The target was PTS system cellobiose-specific transporter subunit IIA.

Target sequence: MNPEEVQVAAFEIILNSGNGRTVIHEAFAAMREGNYEDAAQKLEEANDEILLAHQAQTRLLQEYAGGTEIKIEIIMVHAQDHLMTTMTLREVALEMLELYKKVG

Starting minibinder sequence: MEEIIDFTYDLLEYLERERERAEEKGNKIYARIFRLAEKVIRRVIRVLKRIEHSDDHDSGDRIIEAPLEQAEEVAIVVSVLLS

Computed backbone of the complex, before any changes:
């Protein structure tokens, strides 16, 4: 892959993960308001956004496995951190929702 | 909070204009990236407005850090894309 294609893939991962992360924060806001059904729906929506980012990562891994040279730049490292932390945040948010239901 | 929300609306308007320019030039890749960035900023605005209407004003600074970080990520992407 040329450097521009790697950069665009990184942007897609960052932006789709960012959409997912923002939806997770909508879910936290809903939890604070006691709207647990809305929060659960937001966490499912966040999963869909995370999937889009993960698909971009999967395409890169498929290119690499096929023998394509992929030059890793700092923006790609940042994109991976963004995706992984967003996935973890969603898992934590799911547990937080169950906690809110018990204490709310 | 109003100043922060106004800034994100300004960023959204800027992104919309850049997307339109990319579409006029036939740059489908740039148009797609700007469209995704717009989606992020629209959601950030929604989150910030929801927090603004919350009864818990004292924790507002901490709660808004994460939405603001997403706006900063968009700014980084745009900065790199246009450089």
């Amino acid at each position: 892959m040329n450097p521009e294609e790697v950069q665009v893939a990184a942007f897609e991962i960052i932006l789709n993960s960012g959409n997912g992360r923002t939806v997770i924060h909508e879910a936290f806001a809903a939890m604070r308001e006691g709207n647990y059904e809305d929060a659960a729906q937001k966490l499912e929506e966040a999963n869909d956004e995370i999937l889009l980012a993960h698909q971009a990562q999967t395409r890169l891994l498929q290119e690499y496995a096929g023998g394509t040279e992929i030059k890793i730049e700092i923006i790609m490292v940042h994109a991976q951190d963004h995706l992984m932390t967003t996935m973890t945040l969603r898992e934590v948010a799911l547990e937080m929702l169950e906690l809110y239901k018990k204490v709310g | 909070m109003e100043e922060i929300i106004d800034f994100t609306y300004d960023l959204l308007e800027y992104l919309e204009r850049e997307r339109e320019r990319a579409e006029e030039k036939g740059n489908k890749i740039y148009a797609r990236i700007f469209r995704l960035a717009e989606k992020v900023i629209r959601r950030v605005i929604r989150v910030l407005k929801r927090i603004e209407h919350s009864d818990d004003h004292d924790s507002g600074d901490r709660i808004i850090e994460a939405p603001l970080e997403q706006a900063e990520e968009v700014a980084i992407v745009v900065s790199v894309l246009l450089s």

All structures and effects on binding described here were predicted by computation, and none was measured in the laboratory.

Binding after the first candidate's mutations, V47K and A66S, was predicted to be much weaker than for the starting design, which remained the baseline. The binder's Val47, on helix 2, had rested against target Glu26, and its Ala66, on helix 3, against target His25. The mutant could not be placed on the target with confidence, so its contacts were unknown. Making both small nonpolar side chains more polar may have disturbed this patch, but their effects could not be separated.

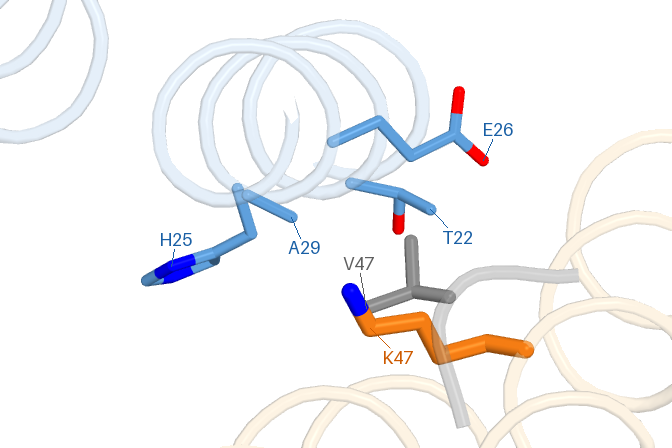
V47K is shown near target Thr22, His25, Glu26 and Ala29, with the old side chain in gray, the new one in orange and target residues in blue. These views use one predicted model apiece and draw its polar contacts as dashes; the discussion ignores those that don't recur across predictions.

The candidate with L36M and E73K was modelled as a looser binder than the baseline and was dropped. On helix 2, Leu36 had lain against target Leu15, while Glu73 on helix 3 had hydrogen-bonded to target His78 and touched His82. No reliable complex emerged for the mutant. Reversing the charge beside those histidines was a plausible cause, as was trading a branched leucine for a more flexible methionine.

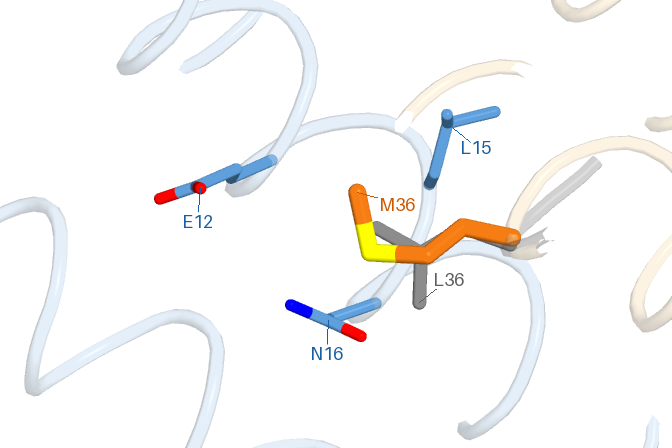
L36M is shown with target Glu12, Leu15 and Asn16.

The Y9E and A66V form of the binder was predicted to grip the target about as tightly as the baseline, and it was not adopted. Position 9, on helix 1, had no lasting contact with the target as either tyrosine or glutamate. The binder's Val66 met target His25 just as alanine had, suggesting room for a slightly larger nonpolar group but little to gain from it.

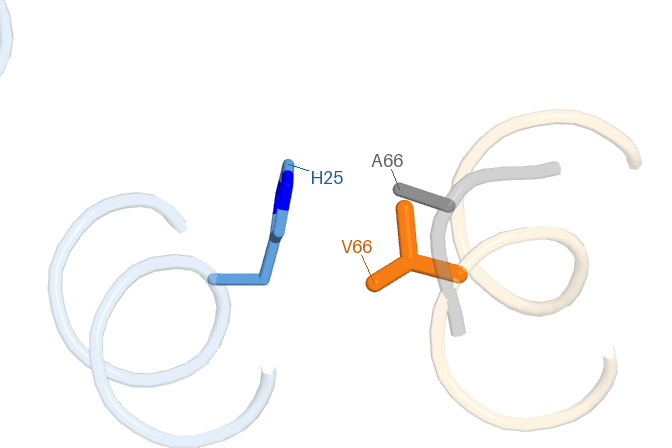
A66V is shown beside target His25.

Predicted binding after R43Q and V47I, both on helix 2, was about the same, so the baseline stood. The binder's Arg43 had formed salt bridges with target Glu26, Glu45 and Glu49 and lain along Asn19, Thr22 and Val23. Neutral glutamine lost the bridges and only grazed the other residues. Meanwhile, binder Ile47 kept target Glu26 and added Thr22, and binder Arg50 picked up a bridge to Glu26. Either these gains offset the loss, or the Arg43 bridges mattered less than their appearance suggested.

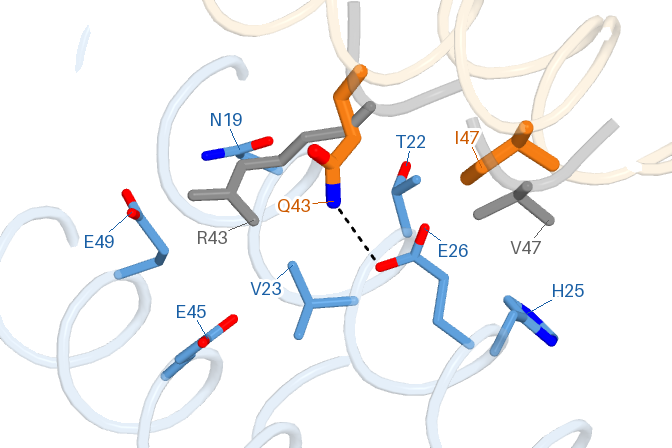
R43Q and V47I are shown with target Asn19, Thr22, Val23, His25, Glu26, Glu45 and Glu49.

The candidate with S59H and G60F, both on helix 3, was computed to bind much more tightly and became the baseline. The binder's Ser59 had brushed target Arg32, but His59 made no steady contact, and neither glycine nor phenylalanine did at position 60. The gains appeared on helix 2, where Arg43 settled against target Glu49, Arg46 bridged to target Glu45 and Arg50 bridged to target Glu26.

Direct contacts of the mutated residues did not explain the improvement. Glycine is a poor helix former, so replacing it may have steadied helix 3 and with it the binding face, but neither mutation was tried alone. Both were carried forward.

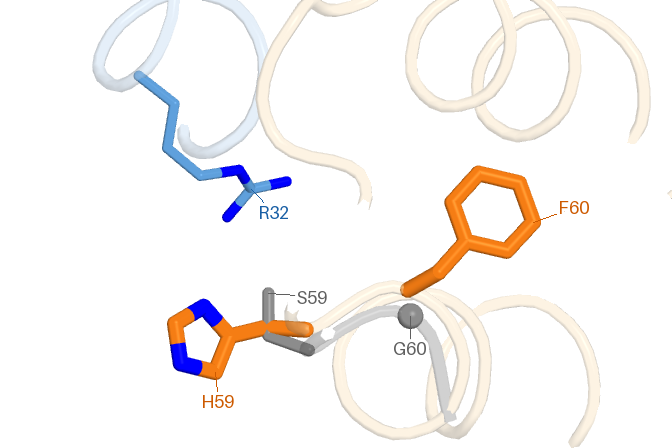
S59H and G60F are shown with target Arg32.

The I63V and Q70N form was expected to hold the target less tightly than this new baseline and was set aside. Each mutation shortened a helix 3 side chain by one carbon. Ile63 had leaned on target Arg32, which valine hardly reached. Gln70 had lain against target Arg21, whereas Asn70 hydrogen-bonded to the target's Gly18 backbone and Thr22. Binder Lys39 and Val40 also lost interactions with target Asn19, so the new hydrogen bonds may have come at the expense of the fit along helix 2.

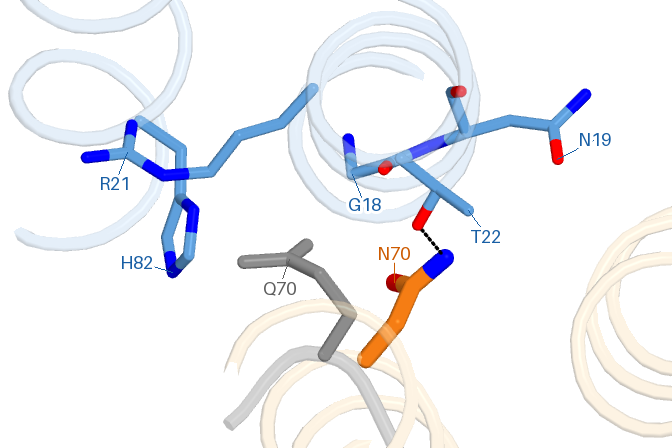
Q70N is shown with target Gly18, Asn19, Arg21, Thr22 and His82.

Binding after I29F and Q70N was predicted to be much weaker, and neither was kept. On helix 2, Ile29 had touched target Val8, and the larger phenylalanine reached Glu4 and Glu5 as well. The binder's Asn70 repeated its hydrogen bonds to target Gly18 and Thr22, and contacts with target Asn19 again fell away. An aromatic ring may have been a poor match for this acidic stretch of the target, despite covering more of it.

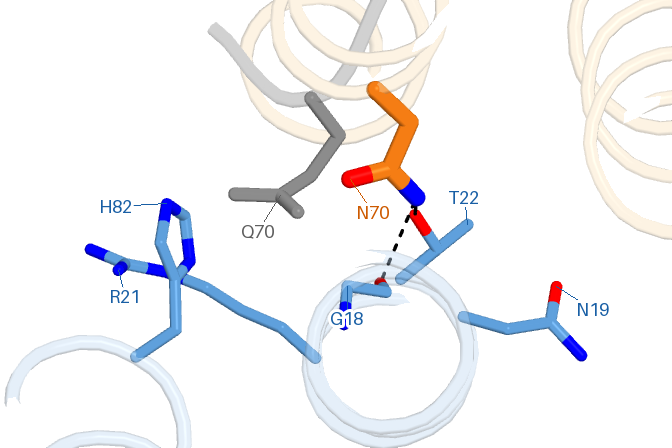
Q70N is shown among target Gly18, Asn19, Arg21, Thr22 and His82.

The candidate carrying V44A and V47I on helix 2 was modelled as far looser than the baseline and was discarded. Binder position 44 only skimmed target Thr22 with either side chain, while Ile47 added target Thr22 and His25 to the existing Glu26 contact. Elsewhere on the helix, Leu36 lost target Glu12 and Val40 lost target Leu15. Since V47I had appeared in a neutral pair earlier, suspicion fell on alanine leaving a gap in the binder's own packing, although the baseline had changed in between.

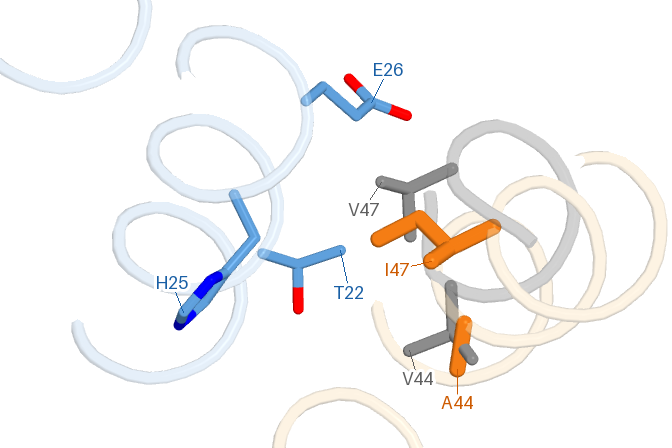
V47I and V44A are shown with target Thr22, His25 and Glu26.

The R50K and Q70N form was predicted to grip less tightly, leaving the baseline in place. Arg50, on helix 2, had bridged to target Glu26, Glu33 and Asp38 and lain across Ala29 and Ala30. Lysine kept the charge but held none of these contacts, perhaps because it lacks arginine's reach and broad hydrogen-bonding head. The binder's Asn70 again left target Arg21 for Gly18 and Thr22. Having accompanied earlier declines, it could also have accounted for this one.

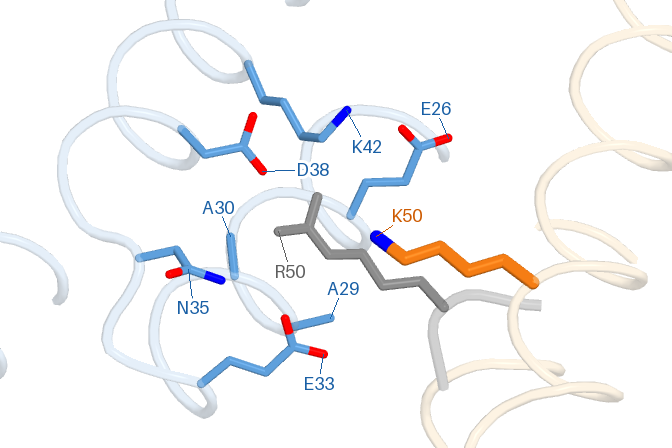
R50K is shown with target Glu26, Ala29, Ala30, Glu33, Asn35, Asp38 and Lys42.

Binding after Y30R and K39E was computed to be weaker, and these helix 2 mutations were dropped. The binder's Tyr30 had lightly touched target Glu4, and arginine found no stable partner there. Its Lys39 had rested on target Asn19 and paired with Glu49, and glutamate lost both interactions. Repulsion from that acidic target residue was a reasonable inference, though Y30R may have contributed.

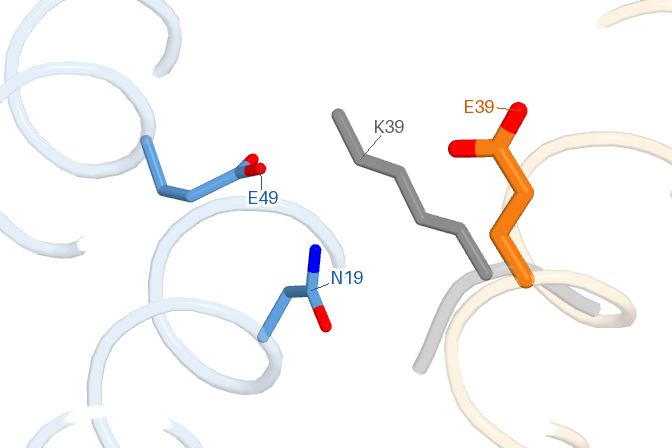
K39E is shown with target Asn19 and Glu49.

The candidate with R43N and V77M was modelled as looser than the baseline and went no further. The binder's Arg43 had bridged to target Glu45 and Glu49. The short, neutral asparagine lost both bridges, although it still touched target Thr22 and hydrogen-bonded to Asn19. On helix 3, Met77 covered the same hydrophobic target residues as valine had: Phe11, Ile14 and Leu15. The lost charge was a possible cause, but glutamine at position 43 had been tolerated in an earlier pair, so asparagine's poorer fit to a helix or methionine's bulk may have mattered instead.

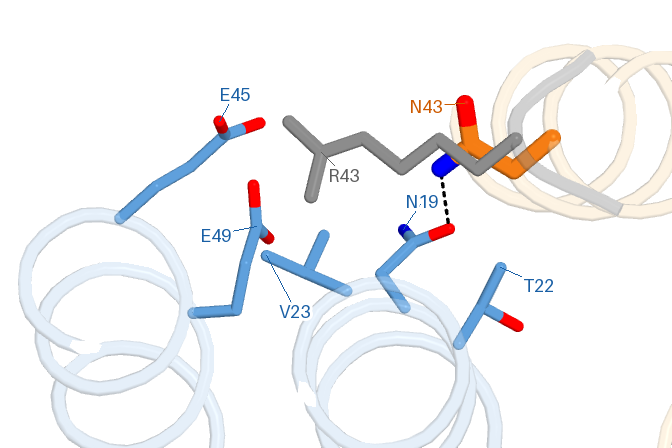
R43N is shown with target Asn19, Thr22, Val23, Glu45 and Glu49.

The K39R and V77L form was predicted to grip far less tightly and was not kept. The binder's Arg39 preserved the salt bridge to target Glu49 but not the contact with Asn19. Its Leu77 still met target Phe11, Ile14 and Leu15. Elsewhere, binder Arg46 lost its bridge to target Glu45. The local contacts hardly explained so large a drop, though the longer side chains may have shifted how the helices sat.

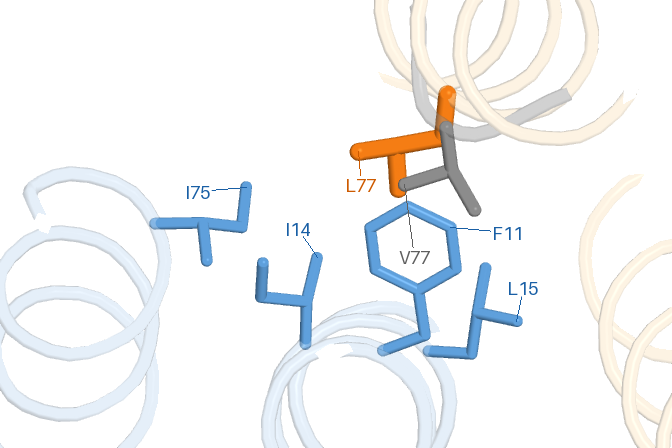
V77L is shown with target Phe11, Ile14, Leu15 and Ile75.

Binding after V40H and V77Y was expected to be much weaker, and the baseline was unchanged. Val40, on the binder's helix 2, had sat against target Leu15 and Asn19. Histidine gave up Leu15, lying on target Gly18 and hydrogen-bonding to the Asn19 backbone. Binder Tyr77 kept target Phe11 but left Ile14 and Leu15 for Ile75. Both rings may have been too large and polar for a nonpolar surface that the valines had fitted closely.

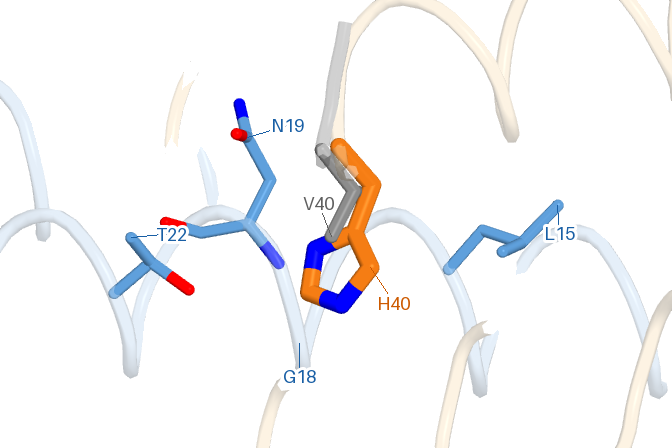
V40H is shown with target Leu15, Gly18, Asn19 and Thr22.

The candidate with L36F and A66G was computed to be a far looser binder and was rejected. In the baseline, binder Leu36 lay against target Glu12 and Leu15, and binder Ala66 against target His25. The mutant's placement was too uncertain for its contacts to be read. Phenylalanine may have crowded the leucine's site, while glycine removed a methyl group and may have destabilized helix 3.

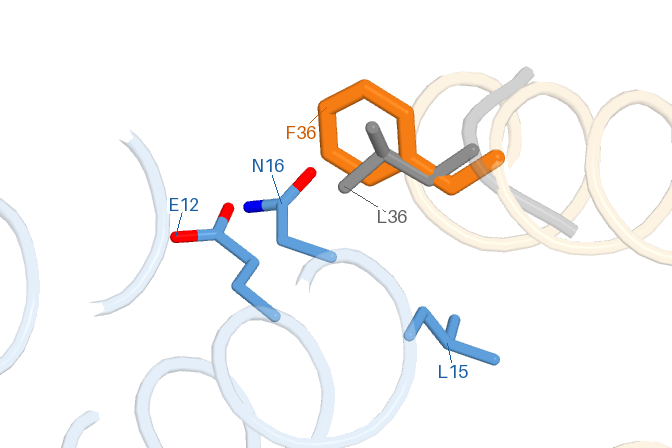
L36F is shown with target Glu12, Leu15 and Asn16.

The V47Y and L81K form was predicted to grip the target more tightly and became the baseline, with both mutations carried forward. The binder's Tyr47 kept valine's contact with target Glu26 and extended to His25, whose ring is a natural partner for an aromatic side chain. Near the end of helix 3, Leu81 had touched target Phe11, whereas lysine hydrogen-bonded to target Gln7, suggesting that a polar tip suited the rim of the hydrophobic patch. Binder Tyr30 also gained a hydrogen bond to target Glu4. Either mutation, or both, could have been responsible.

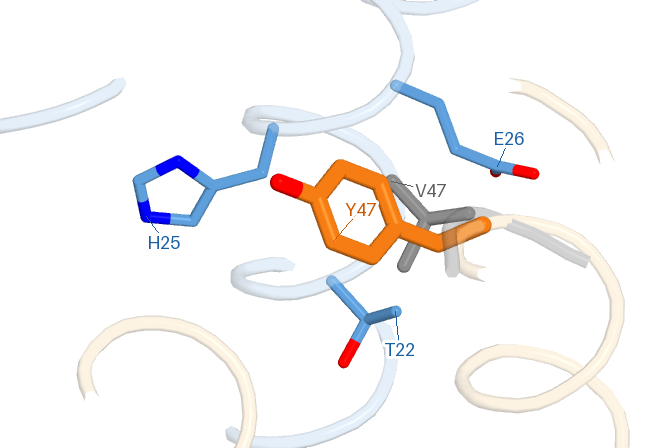
V47Y is shown with target Thr22, His25 and Glu26.

Modelled binding after P67Q and E73D, both on helix 3, was much weaker, so the pair was dropped. The binder's Pro67 had only grazed target Gly18 and Thr22, and its Glu73 had no steady partner in this baseline. Gln67 hydrogen-bonded to target Thr22 and Asp73 to target His78, but binder Gln70 lost its contact with target Ile14 and its hydrogen bond to His82. Removing the proline may have altered a helix shape that had held Gln70 in position.

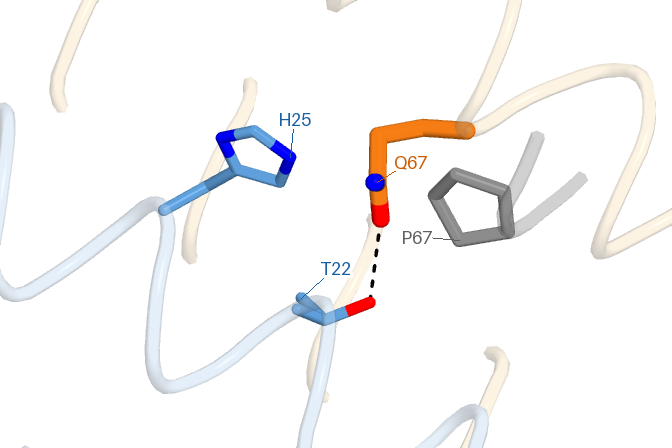
P67Q is shown with target Thr22 and His25, with the old binder laid onto the new pose.

The candidate with I29F and Y47K was predicted to be far looser than the baseline and was discarded. Binder Ile29 had rested on target Val8, and Tyr47 on target His25 and Glu26. As with the earlier lysine at position 47, no trustworthy complex was obtained. That site seemed to need packing more than a charge to pair with Glu26, although I29F had also accompanied a large loss before.

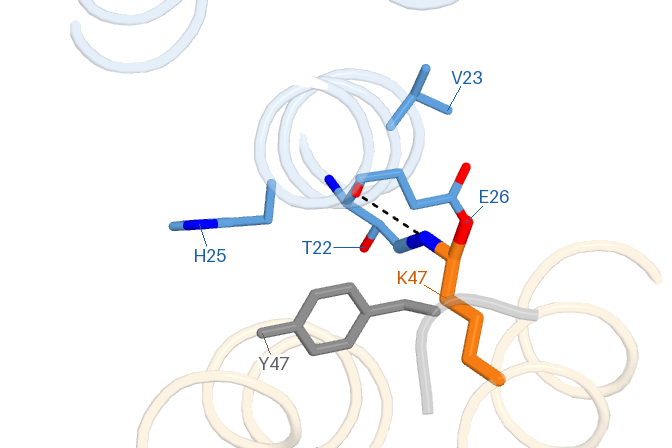
Y47K is shown with target Thr22, Val23, His25 and Glu26.

The I29F and A66T form was computed to hold the target less tightly and was not adopted. This time the binder's Phe29 made no lasting contact, and neighbouring Tyr30 took over target Val8. Binder Ala66 only brushed target Arg21 in this baseline, and threonine added just a faint touch of His82. Every candidate containing I29F had declined, suggesting that isoleucine fitted better, though the mutation was never isolated.

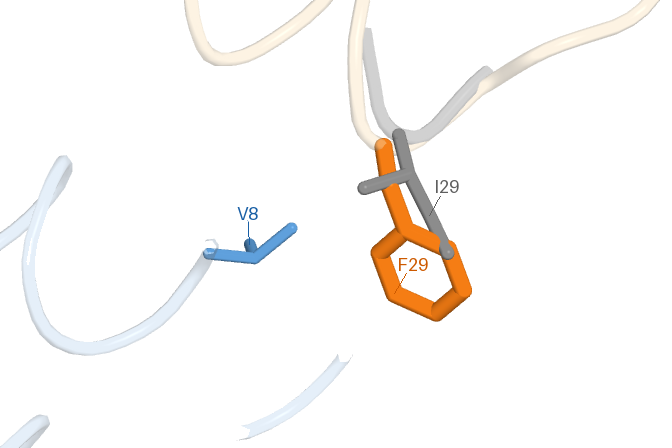
I29F is shown with target Val8.

Binding after D56N and A71F was predicted to be much weaker, and the baseline stayed. The binder's Asp56, in a loop, had lightly touched target Arg32, and its Ala71, on helix 3, had skimmed target Leu15. Neither replacement held a steady contact. Binder Ile63 lost target His25, Gln70 left target Ile14 and His82 for Gly18, and Glu69 gained a bridge to target Arg21. The bulky phenylalanine may have displaced helix 3, and losing a negative charge near target Arg32 may have added to the cost.

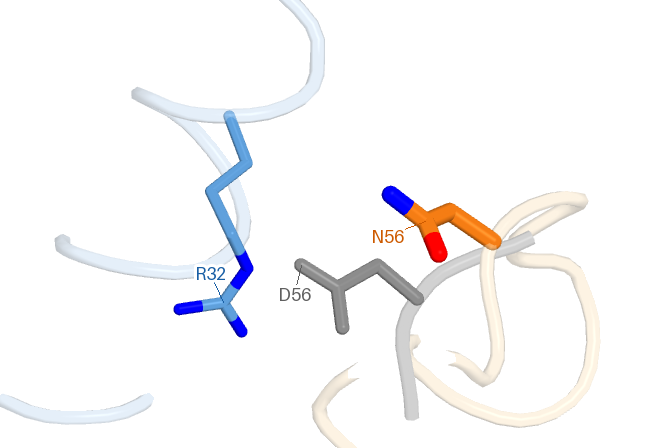
D56N is shown with target Arg32.

The best design overall carried V47Y, S59H, G60F and L81K. It was predicted to bind far more strongly than the starting design, with a confidently modelled interface.

Final sequence: MEEIIDFTYDLLEYLERERERAEEKGNKIYARIFRLAEKVIRRVIRYLKRIEHSDDHDHFDRIIEAPLEQAEEVAIVVSVKLS

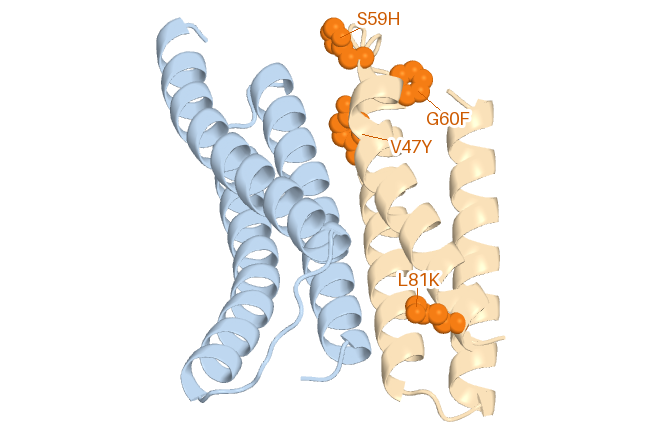
The whole final complex is shown with the target in pale blue, the binder in pale orange and the side chains changed by V47Y, S59H, G60F and L81K as orange spheres.

The predictions favored compact aliphatic side chains over the target's hydrophobic patch of Val8, Phe11, Ile14 and Leu15, supplied by binder Ile29, Ile33, Leu36, Ala37, Val40, Val74, Val77 and Val78. They also favored long, positively charged side chains along helix 2: binder Arg32 faced target Glu12, Lys39 and Arg43 shared target Glu49, Arg46 reached target Glu26 and Glu45, and Arg50 reached target Glu33 and Asp38. Binder Tyr47 and Ile63 covered target His25, while Tyr30, Lys81 and Gln70 hydrogen-bonded to target Glu4, Gln7 and His82, respectively. The largest predicted gain came with binder His59 and Phe60, which made no steady target contact.

Because mutations always came in pairs, the things to avoid were inferences. The predictions disfavored candidates with larger side chains at binder positions 29, 36, 40, 71 or 77, shorter ones at 44 or 70, lysine at 47 or 50, an acid at 39, or no proline at 67. New hydrogen bonds were no guarantee of better predicted binding when the surrounding packing gave way.